# Fitting a minibinder to a fungal glycopeptide

A tryptophan lies on a strand of our target, a glycopeptide from Polyporales fungi, offering its broad ring to an 82-residue helical minibinder.

Target sequence: MSLLRILSFVASASLAVAQITSETHTIVFDNRCGFGTPILKAQNGATLSTGGQFTVLGPLIGITAFLQTGSCGGNGEGCTMVATTLQNPPSPSLVSTTSIWLIQPHAFSVTSGFGYFNGCDGLGADCTNANCPTAFHSPGDTQVEVNCAANNVNLAITFCL

Starting binder: SAREQAIRIVKQFLEARRDKLNPENVDELRRLLDADDDDGIRAFKRRVYDNADDDDLRRLLQLAGPWILNDPDGDGLVFAAV

Here is the predicted structure of the unmutated complex.
């Protein structure tokens, strides 16, 4: 149904506004550990997913994920963290960025990784041990960030490859 | 404490990224973190969210976000537990 009968262009304007707000990002989990619960957290600490696919209209800024093994703190303390921002770039310097974190209070727990899809396909990283070169061990390890400039990019987060 | 450690980590990360950030925003956030000014940090975060189309503030929010996990009021940079 493309148009409403109510008034000439008012209904059309409403539909056009909805179509203009087309930024979407989806996060999926692939937990191959046989145990644990994927947790997706918003920047404000709200739980966005406990393993289900999560889709948003608009940007996802400062999102974190971990596998809750029963030994993690409620925000992933003591466990490997994946941090991500998924955004359609408002400027060339503000792209999607994802990284793996082992800086306190986080520590290696299970092999964790990520990969982009629906843009930058296959670009990602894996951390398979406590000393992996692909994770932050200190705040200066910015080379471990994986960037993507694609619009509407999605992210797969993997545990226990 | 966990809060003090989280504040230290955020400040270290801001310093590591300082050349990519607006120095006035870095200096303001650092001042608030140094003082552990919870009301000031919450007001700063609210201003950043309210101005998400400002590239400098959005970049700062993206860089500060990964280490701020648990804020019951939805505003904090500093309630991450250890």
């Amino acid at each position: 149904m493309s148009l409403l009968r109510i008034l000439s262009f008012v209904a059309s304007a409403s539909l056009a506004v909805a179509q203009i707000t087309s930024e979407t990002h989806t996060i999926v989990f692939d937990n191959r550990c046989g145990f644990g619960t994927p947790i997706l957290k918003a920047q404000n600490g709200a739980t966005l997913s406990t393993g289900g696919q999560f889709t948003v209209l608009g940007p996802l800024i400062g999102i974190t994920a971990f596998l809750q093994t029963g030994s993690c703190g409620g925000n992933g303390e003591g466990c490997t963290m994946v941090a991500t921002t998924l955004q359609n770039p408002p400027s060339p310097s503000l792209v999607s960025t994802t990284s793996i974190w082992l800086i306190q209070p986080h520590a290696f727990s299970v092999t964790s990784g990520f990969g982009y899809f629906n843009g930058c396909d296959g670009l990602g990283a894996d951390c398979t041990n406590a000393n992996c070169p692909t994770a932050f061990h200190s705040p200066g390890d910015t080379q471990v960030e994986v960037n993507c400039a694609a619009n509407n990019v999605n992210l797969a987060i993997t545990f226990c490859l | 404490s966990a809060r003090e450690q989280a504040i230290r980590i955020v400040k270290q990360f801001l310093e590591a990224r300082r050349d990519k950030l607006n120095p006035e925003n870095v200096d303001e956030l650092r001042r608030l973190l140094d003082a552990d000014d919870d009301d000031g940090i919450r007001a700063f975060k609210r201003r950043v969210y309210d101005n998400a189309d400002d590239d400098d503030l959005r970049r700062l929010l993206q860089l500060a976000g990964p280490w701020i996990l648990n804020d019951p009021d939805g505003d904090g940079l500093v309630f991450a537990a250890v």

That ring is the target's Trp101, and the binder approaches the site with helices 1 and 4. Each step makes replacements in the template, the best design so far. All structures and outcomes here are computed predictions, untested by experiment.

## Step 1: A16I and L69Y

Binder Ala16 in helix 1 grazes target Pro139 and Gly140, while loop residue Leu69 brushes target Gln43 and Asn44. Predicted affinity increases, and this variant becomes the template. Ile16 packs against Pro139, whereas Tyr69 finds no lasting partner. The larger hydrophobic group at 16 is the likelier contributor, though neither replacement is tried alone.

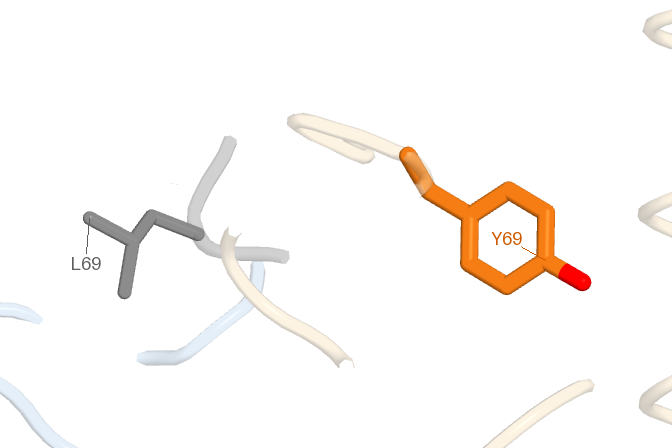
L69Y, with the old binder laid onto the new pose, has no target residue near enough to draw (old side chains are gray, new ones orange and target residues, where present, blue). Only one of the repeated predictions is pictured each time, with dashes for its possible hydrogen bonds; the description keeps to bonds found in a majority of the models.

## Step 2: Q5R and L60F

Binder Gln5 in helix 1 skims target Gln104 and Pro105; Leu60 in helix 4 has no steady contact. Judged against the template, the modelled hold is looser. Arg5 only grazes Gln104 and Phe60 gains nothing, so the contacts leave the loss unexplained.

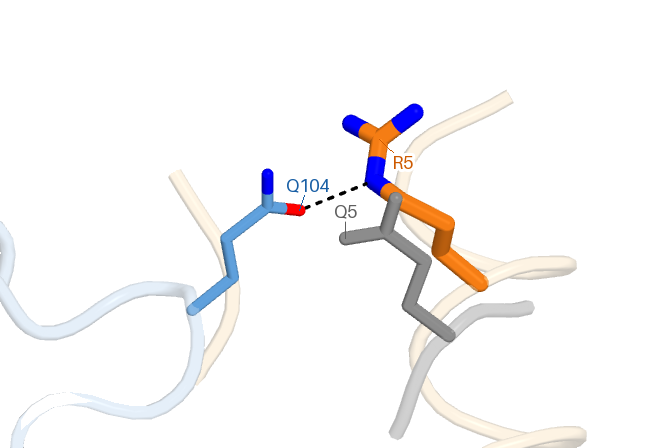
Q5R beside target Gln104.

## Step 3: Q12N, R58M, N70E and D71E

Binder Gln12 in helix 1 rests on target Pro139, and Arg58 in helix 4 on target Leu94. Loop residues Asn70 and Asp71 lack steady partners. These replacements greatly weaken predicted affinity, and no reliable binding arrangement emerges. Disturbed packing at 12 or 58 may be responsible.

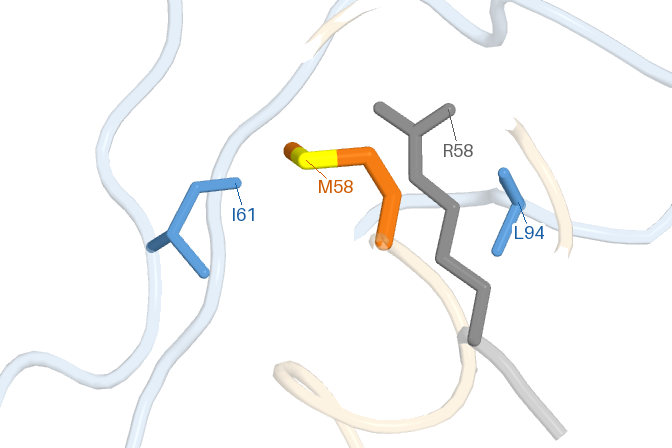
R58M with target Ile61 and Leu94.

## Step 4: Q62R and L63F

In helix 4, binder Gln62 packs against target Ile61 and hydrogen-bonds to target Gln87. Its neighbor Leu63 lightly touches target Thr97, Ser99, Trp101 and Glu145. With both replaced, the modelled complex weakens sharply. The binder cannot be placed with confidence, perhaps because two larger side chains crowd the target's strands.

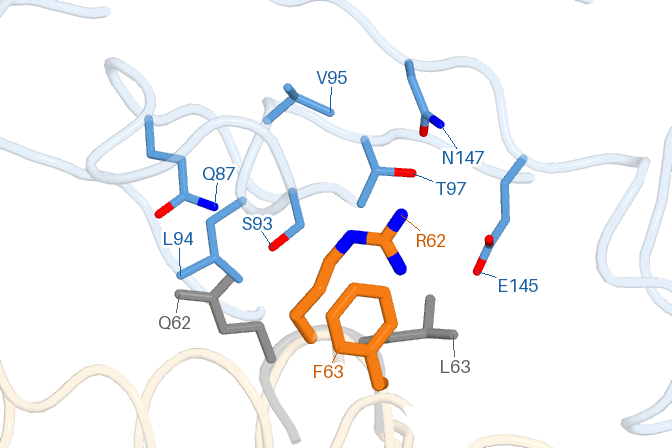
Q62R and L63F among target Gln87, Leu94, Thr97 and Glu145.

## Step 5: D55W and Q62I

Binder Asp55 in helix 4 hydrogen-bonds to target Ser91 and leans on target Leu94; Gln62 bonds to target Gln87. Predicted affinity falls steeply, leaving no dependable pose. Neither new side chain has an oxygen to accept a hydrogen bond, so two polar links are probably lost.

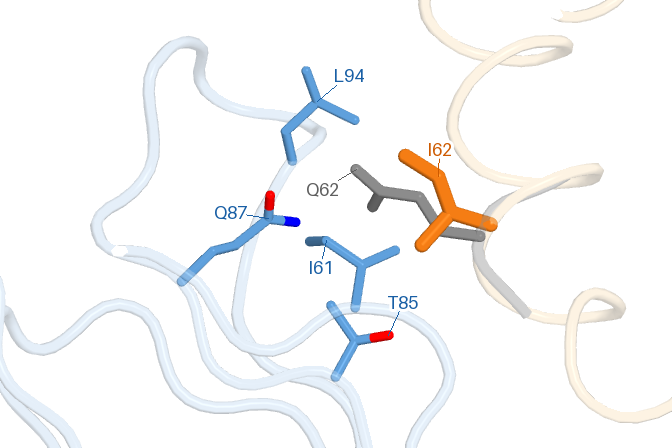
Q62I, laid onto the earlier pose, with target Ile61, Thr85, Gln87 and Leu94.

## Step 6: Q12M and D73L

Binder Gln12 lies against target Pro139, while loop residue Asp73 has no stable contact. Compared with the template, the computed hold is looser. Met12 still meets Pro139, Leu73 finds no partner, and the binder shifts. These contacts offer no clear cause.

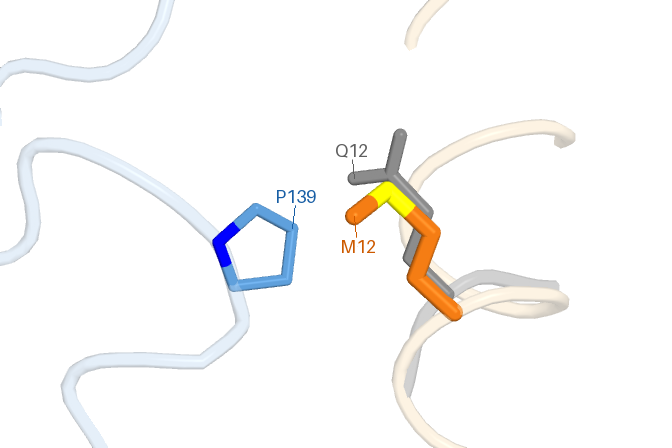
Q12M beside target Pro139.

## Step 7: Q12E and P66T

Binder Gln12 touches target Pro139, and Pro66 in helix 4 sits on target Thr64. The pair weakens predicted affinity. Both contacts survive in a shifted pose, and Thr66 also reaches target Met81. Proline's rigid ring may shape the backbone in a way that the extra contact cannot repay.

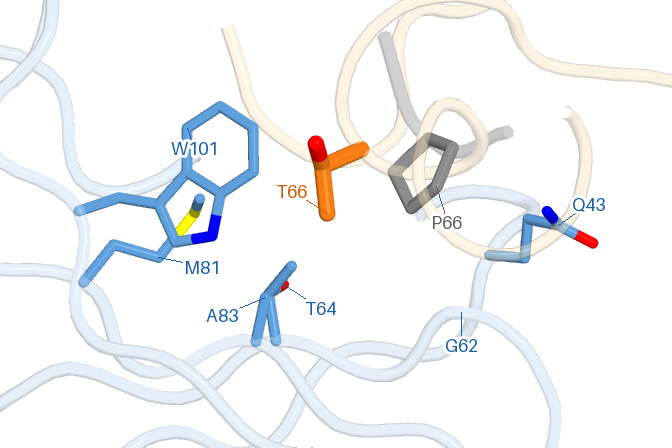
P66T with target Gly62, Thr64, Met81 and Trp101.

## Step 8: F13V, Q62L, L63M and V78Y

Binder Phe13 in helix 1 nestles among target Trp101, Phe136 and Pro139. Gln62 bonds to target Gln87, Leu63 makes glancing contacts, and loop residue Val78 makes no steady ones. Owing to these replacements, the modelled complex weakens greatly, with no trustworthy pose. Losing both an aromatic ring and a hydrogen-bonding amide is a plausible cause.

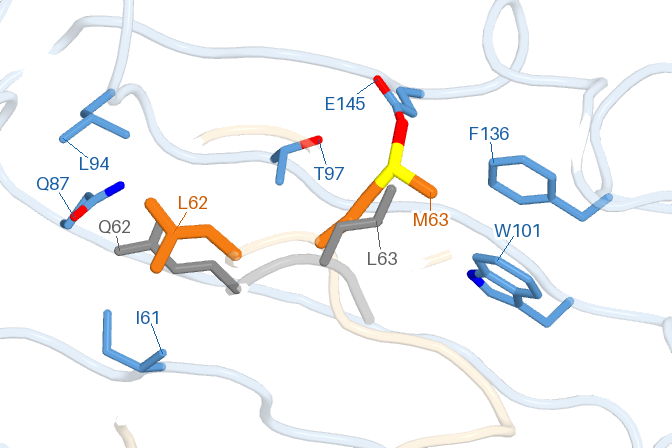
Q62L and L63M with target Ile61, Gln87, Trp101 and Glu145.

## Step 9: Q5D and D73Y

Binder Gln5 brushes target Gln104 and Pro105, and Asp73 has no regular partner. Predicted affinity is roughly maintained, and the template stays. Asp5 grazes Gln104, Tyr73 remains unengaged, and binder Phe13 loses its packing with target Phe136. Both replaced positions appear peripheral.

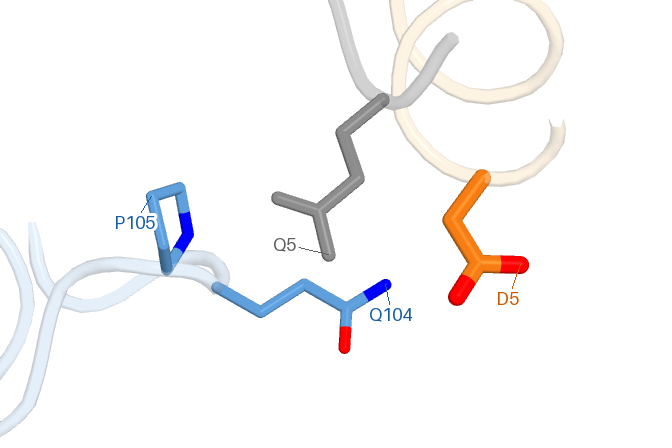
Q5D near target Gln104 and Pro105.

## Step 10: Q62T and P72L

Binder Gln62 engages target Ile61 and Gln87, while loop residue Pro72 skims target Asn44. The expected hold is neither firmer nor looser, so the template is kept. In a shifted pose, Thr62 bonds to Gln87 and packs against target Leu94, a contact binder Asp55 loses. Leu72 has no steady partner. A hydroxyl can apparently stand in for the amide at 62.

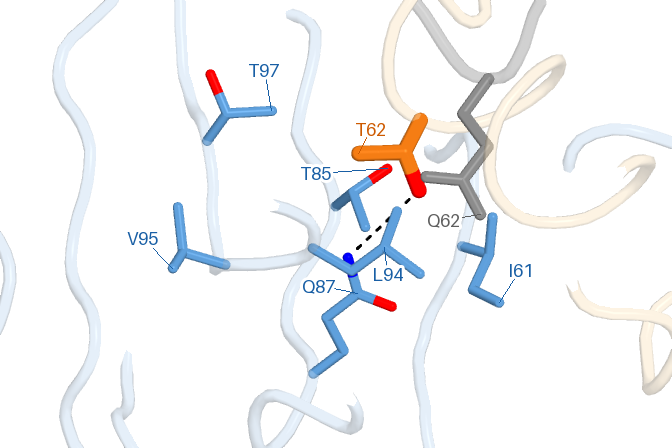
Q62T with target Ile61, Gln87 and Leu94.

## Step 11: Y49F and L63M

Binder Tyr49 in helix 3 just reaches target Ile61, and Leu63 sits loosely by target Trp101 and its neighbors. These replacements lower predicted affinity. Phe49 has no lasting contact, Met63 presses on target Thr97 and Glu145, and binder Phe13 loses target Phe136. The longer methionine may unsettle the aromatic packing, though the missing tyrosine hydroxyl could also matter.

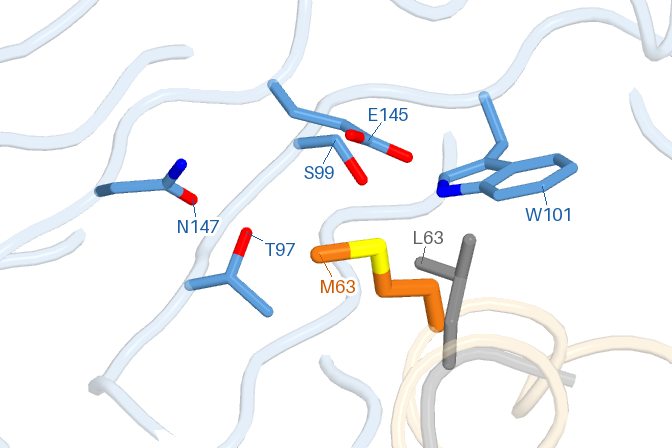
L63M among target Thr97, Trp101 and Glu145.

## Step 12: R17K and V82I

Binder Arg17 in helix 1 forms a salt bridge with target Glu145; the terminal Val82 has no steady contact. The computed complex weakens severely, and its arrangement becomes uncertain. Lysine keeps the charge, so arginine's reach and forked hydrogen-bonding group may be what counts, although V82I cannot be excluded.

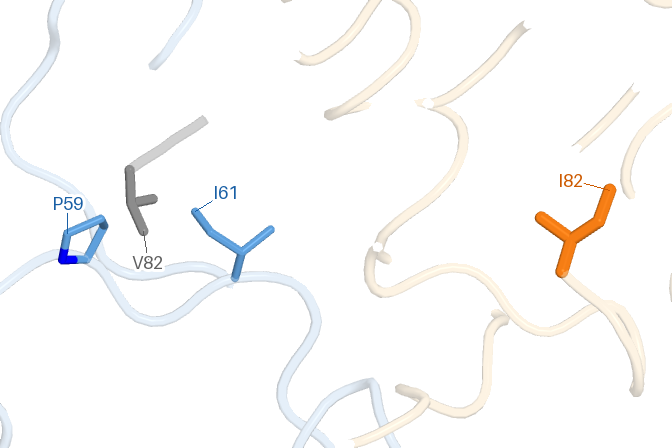
V82I, laid onto the earlier pose, near target Pro59 and Ile61.

## Step 13: A6Q, Q12E, W67L and G74D

Binder Gln12 rests on target Pro139, and Trp67 in helix 4 on target Trp101. Ala6 in helix 1 and loop residue Gly74 lack steady partners. Predicted affinity increases, and all four replacements enter the template.

Glu12 and Leu67 keep the old partners, Gln6 has none, and Asp74 hydrogen-bonds to target Gln43. The pose shifts and the binder's tail engages: Pro72 and Gly76 make backbone hydrogen bonds to target Asn44 and Ile61, and Leu77 packs against target Leu60. This wider interface probably explains the gain. Q12E also appeared in the losing step 7, a reminder that a group's outcome says little about each member.

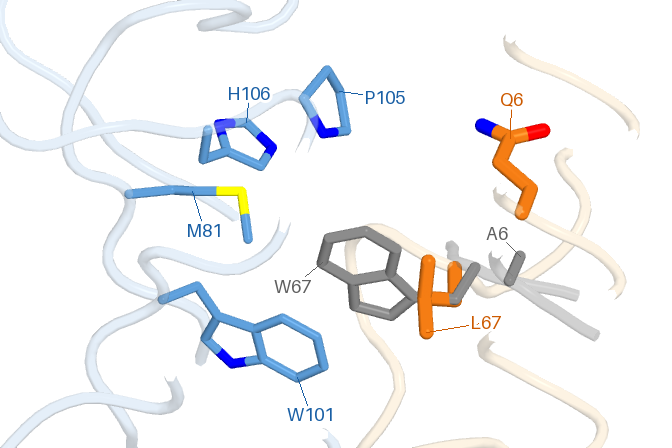
W67L and A6Q with target Met81, Trp101, Pro105 and His106.

## Step 14: F13W and L77G

Binder Phe13 now contacts target Trp101, Ile103, Phe136 and Pro139, while Leu77 covers target Leu60. Against the new template, the modelled hold is far looser. Trp13 bonds to the backbone of Pro139 but loses Ile103, and Gly77 merely grazes target Pro59. The tail also loses its bonds to target Gln43 and Asn44 and its Val78 packing on Pro59. Flexible glycine, lacking a side chain, may leave the tail unanchored.

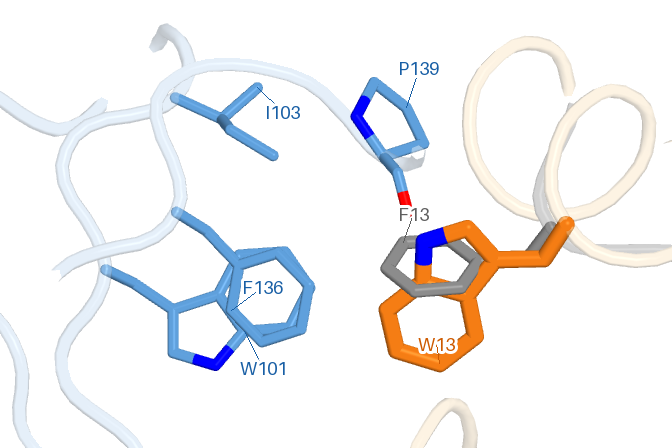
F13W among target Trp101, Ile103, Phe136 and Pro139.

## Step 15: L63K and F79K

Binder Leu63 brushes target Trp101 and Glu145, and Phe79 in the tail lies on target Leu57 and Gly58. The two lysines sharply weaken predicted affinity. Lys63 gains a salt bridge to Glu145 and packs against target Thr97, but Lys79 disengages. Binder Phe13 loses target Ile103, and binder Arg59 its bond to Thr97. One new ion pair seemingly cannot offset the lost hydrophobic packing.

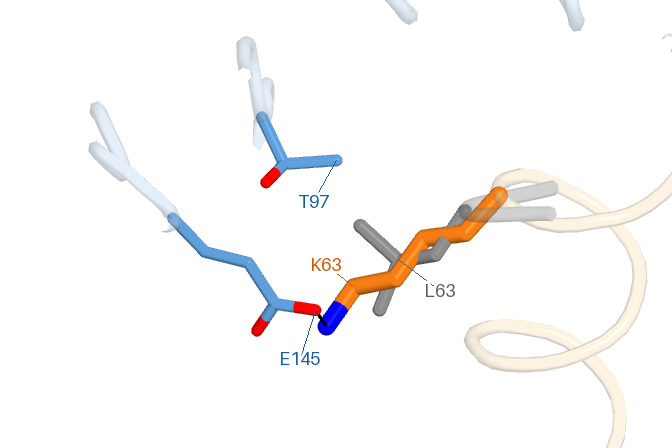
L63K with target Thr97 and Glu145.

## Step 16: E12F, F13Q, D55K and D73S

Binder Glu12 touches target Pro139, Phe13 fills the patch around target Trp101, Asp55 bonds to target Ser91, and Asp73 is unengaged. Owing to these replacements, the modelled complex weakens greatly and has no convincing pose. A polar amide probably suits the hydrophobic patch poorly, and lysine cannot accept a hydrogen bond as aspartate can.

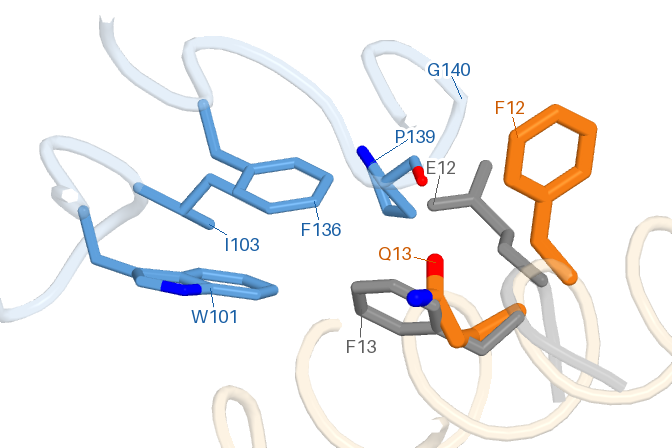
F13Q and E12F with target Trp101, Ile103, Phe136 and Pro139.

## Step 17: L29F and R30L

Binder Leu29 and Arg30 sit in helix 2 without steady target contacts. Predicted affinity rises, and both replacements join the template. Neither new residue engages the target, but binder Tyr69 now packs against target Gln43. The effect may pass through the binder's own fold; direct contacts do not explain it.

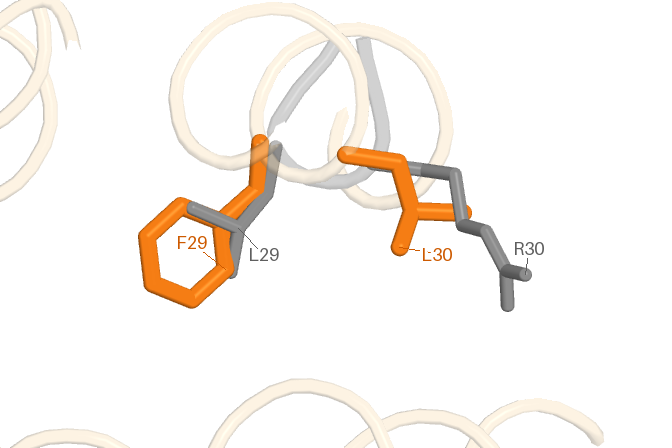
L29F and R30L, with no target residue close enough to draw.

## Step 18: R17Y and D50E

Binder Arg17 pairs with target Glu145, while Asp50 in helix 3 has no stable contact. Judged against the template, the predicted hold is looser. Tyr17 only skims target Thr142 and Glu145, and Glu50 finds no partner. Binder Tyr49 gains packing on target Ile61, but the tail loses its backbone bonds to target Asn44 and Ile61. The missing salt bridge is a likely contributor.

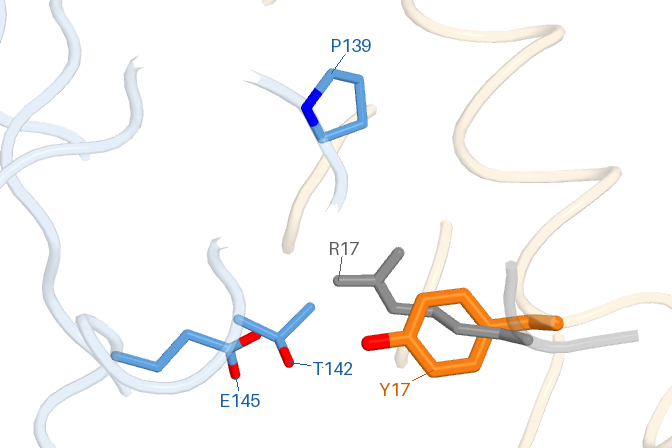
R17Y near target Pro139, Thr142 and Glu145.

## The final design

The best design comes from step 17 and carries A6Q, Q12E, A16I, L29F, R30L, W67L, L69Y and G74D. It is predicted to bind far better than the starting binder, through a confidently modelled interface.

Final binder: SAREQQIRIVKEFLEIRRDKLNPENVDEFLRLLDADDDDGIRAFKRRVYDNADDDDLRRLLQLAGPLIYNDPDDDGLVFAAV

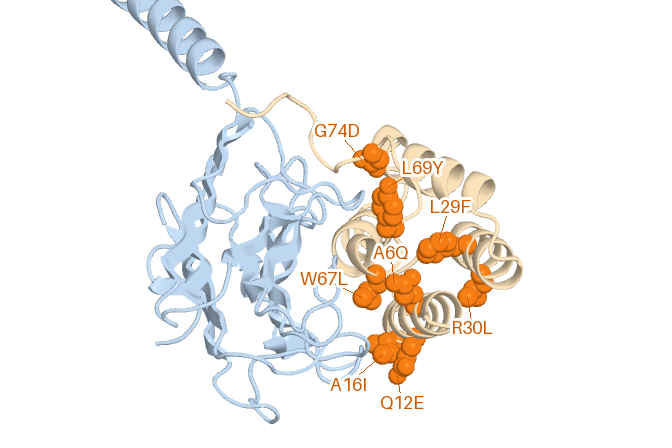
The final complex, with the target pale blue, the binder pale orange and side chains that differ from the start as orange spheres.

## What this target wants

Because replacements always came in groups, preferences at single positions are inferences. On binder helix 1, the predictions favor phenylalanine at 13 against target Trp101, Ile103, Phe136 and Pro139, a hydrophobic isoleucine at 16, and arginine at 17 facing target Glu145.

On helix 4, they favor aspartate at 55 for target Ser91, arginine at 58 along target Leu94, and a neutral hydrogen-bonding residue, glutamine or threonine, at 62 for target Gln87. Proline fits at 66, with leucines at 63 and 67 against target Trp101. In the tail, they favor aspartate at 74 for target Gln43, hydrophobic residues at 77 and 79, and a backbone that hydrogen-bonds along the target.

The predictions argue against swapping out the binder's Phe13, Arg17 or Leu63, even for similar residues, placing a greasy or long charged side chain at 62, or trading the tail's hydrophobic groups for glycine or lysine.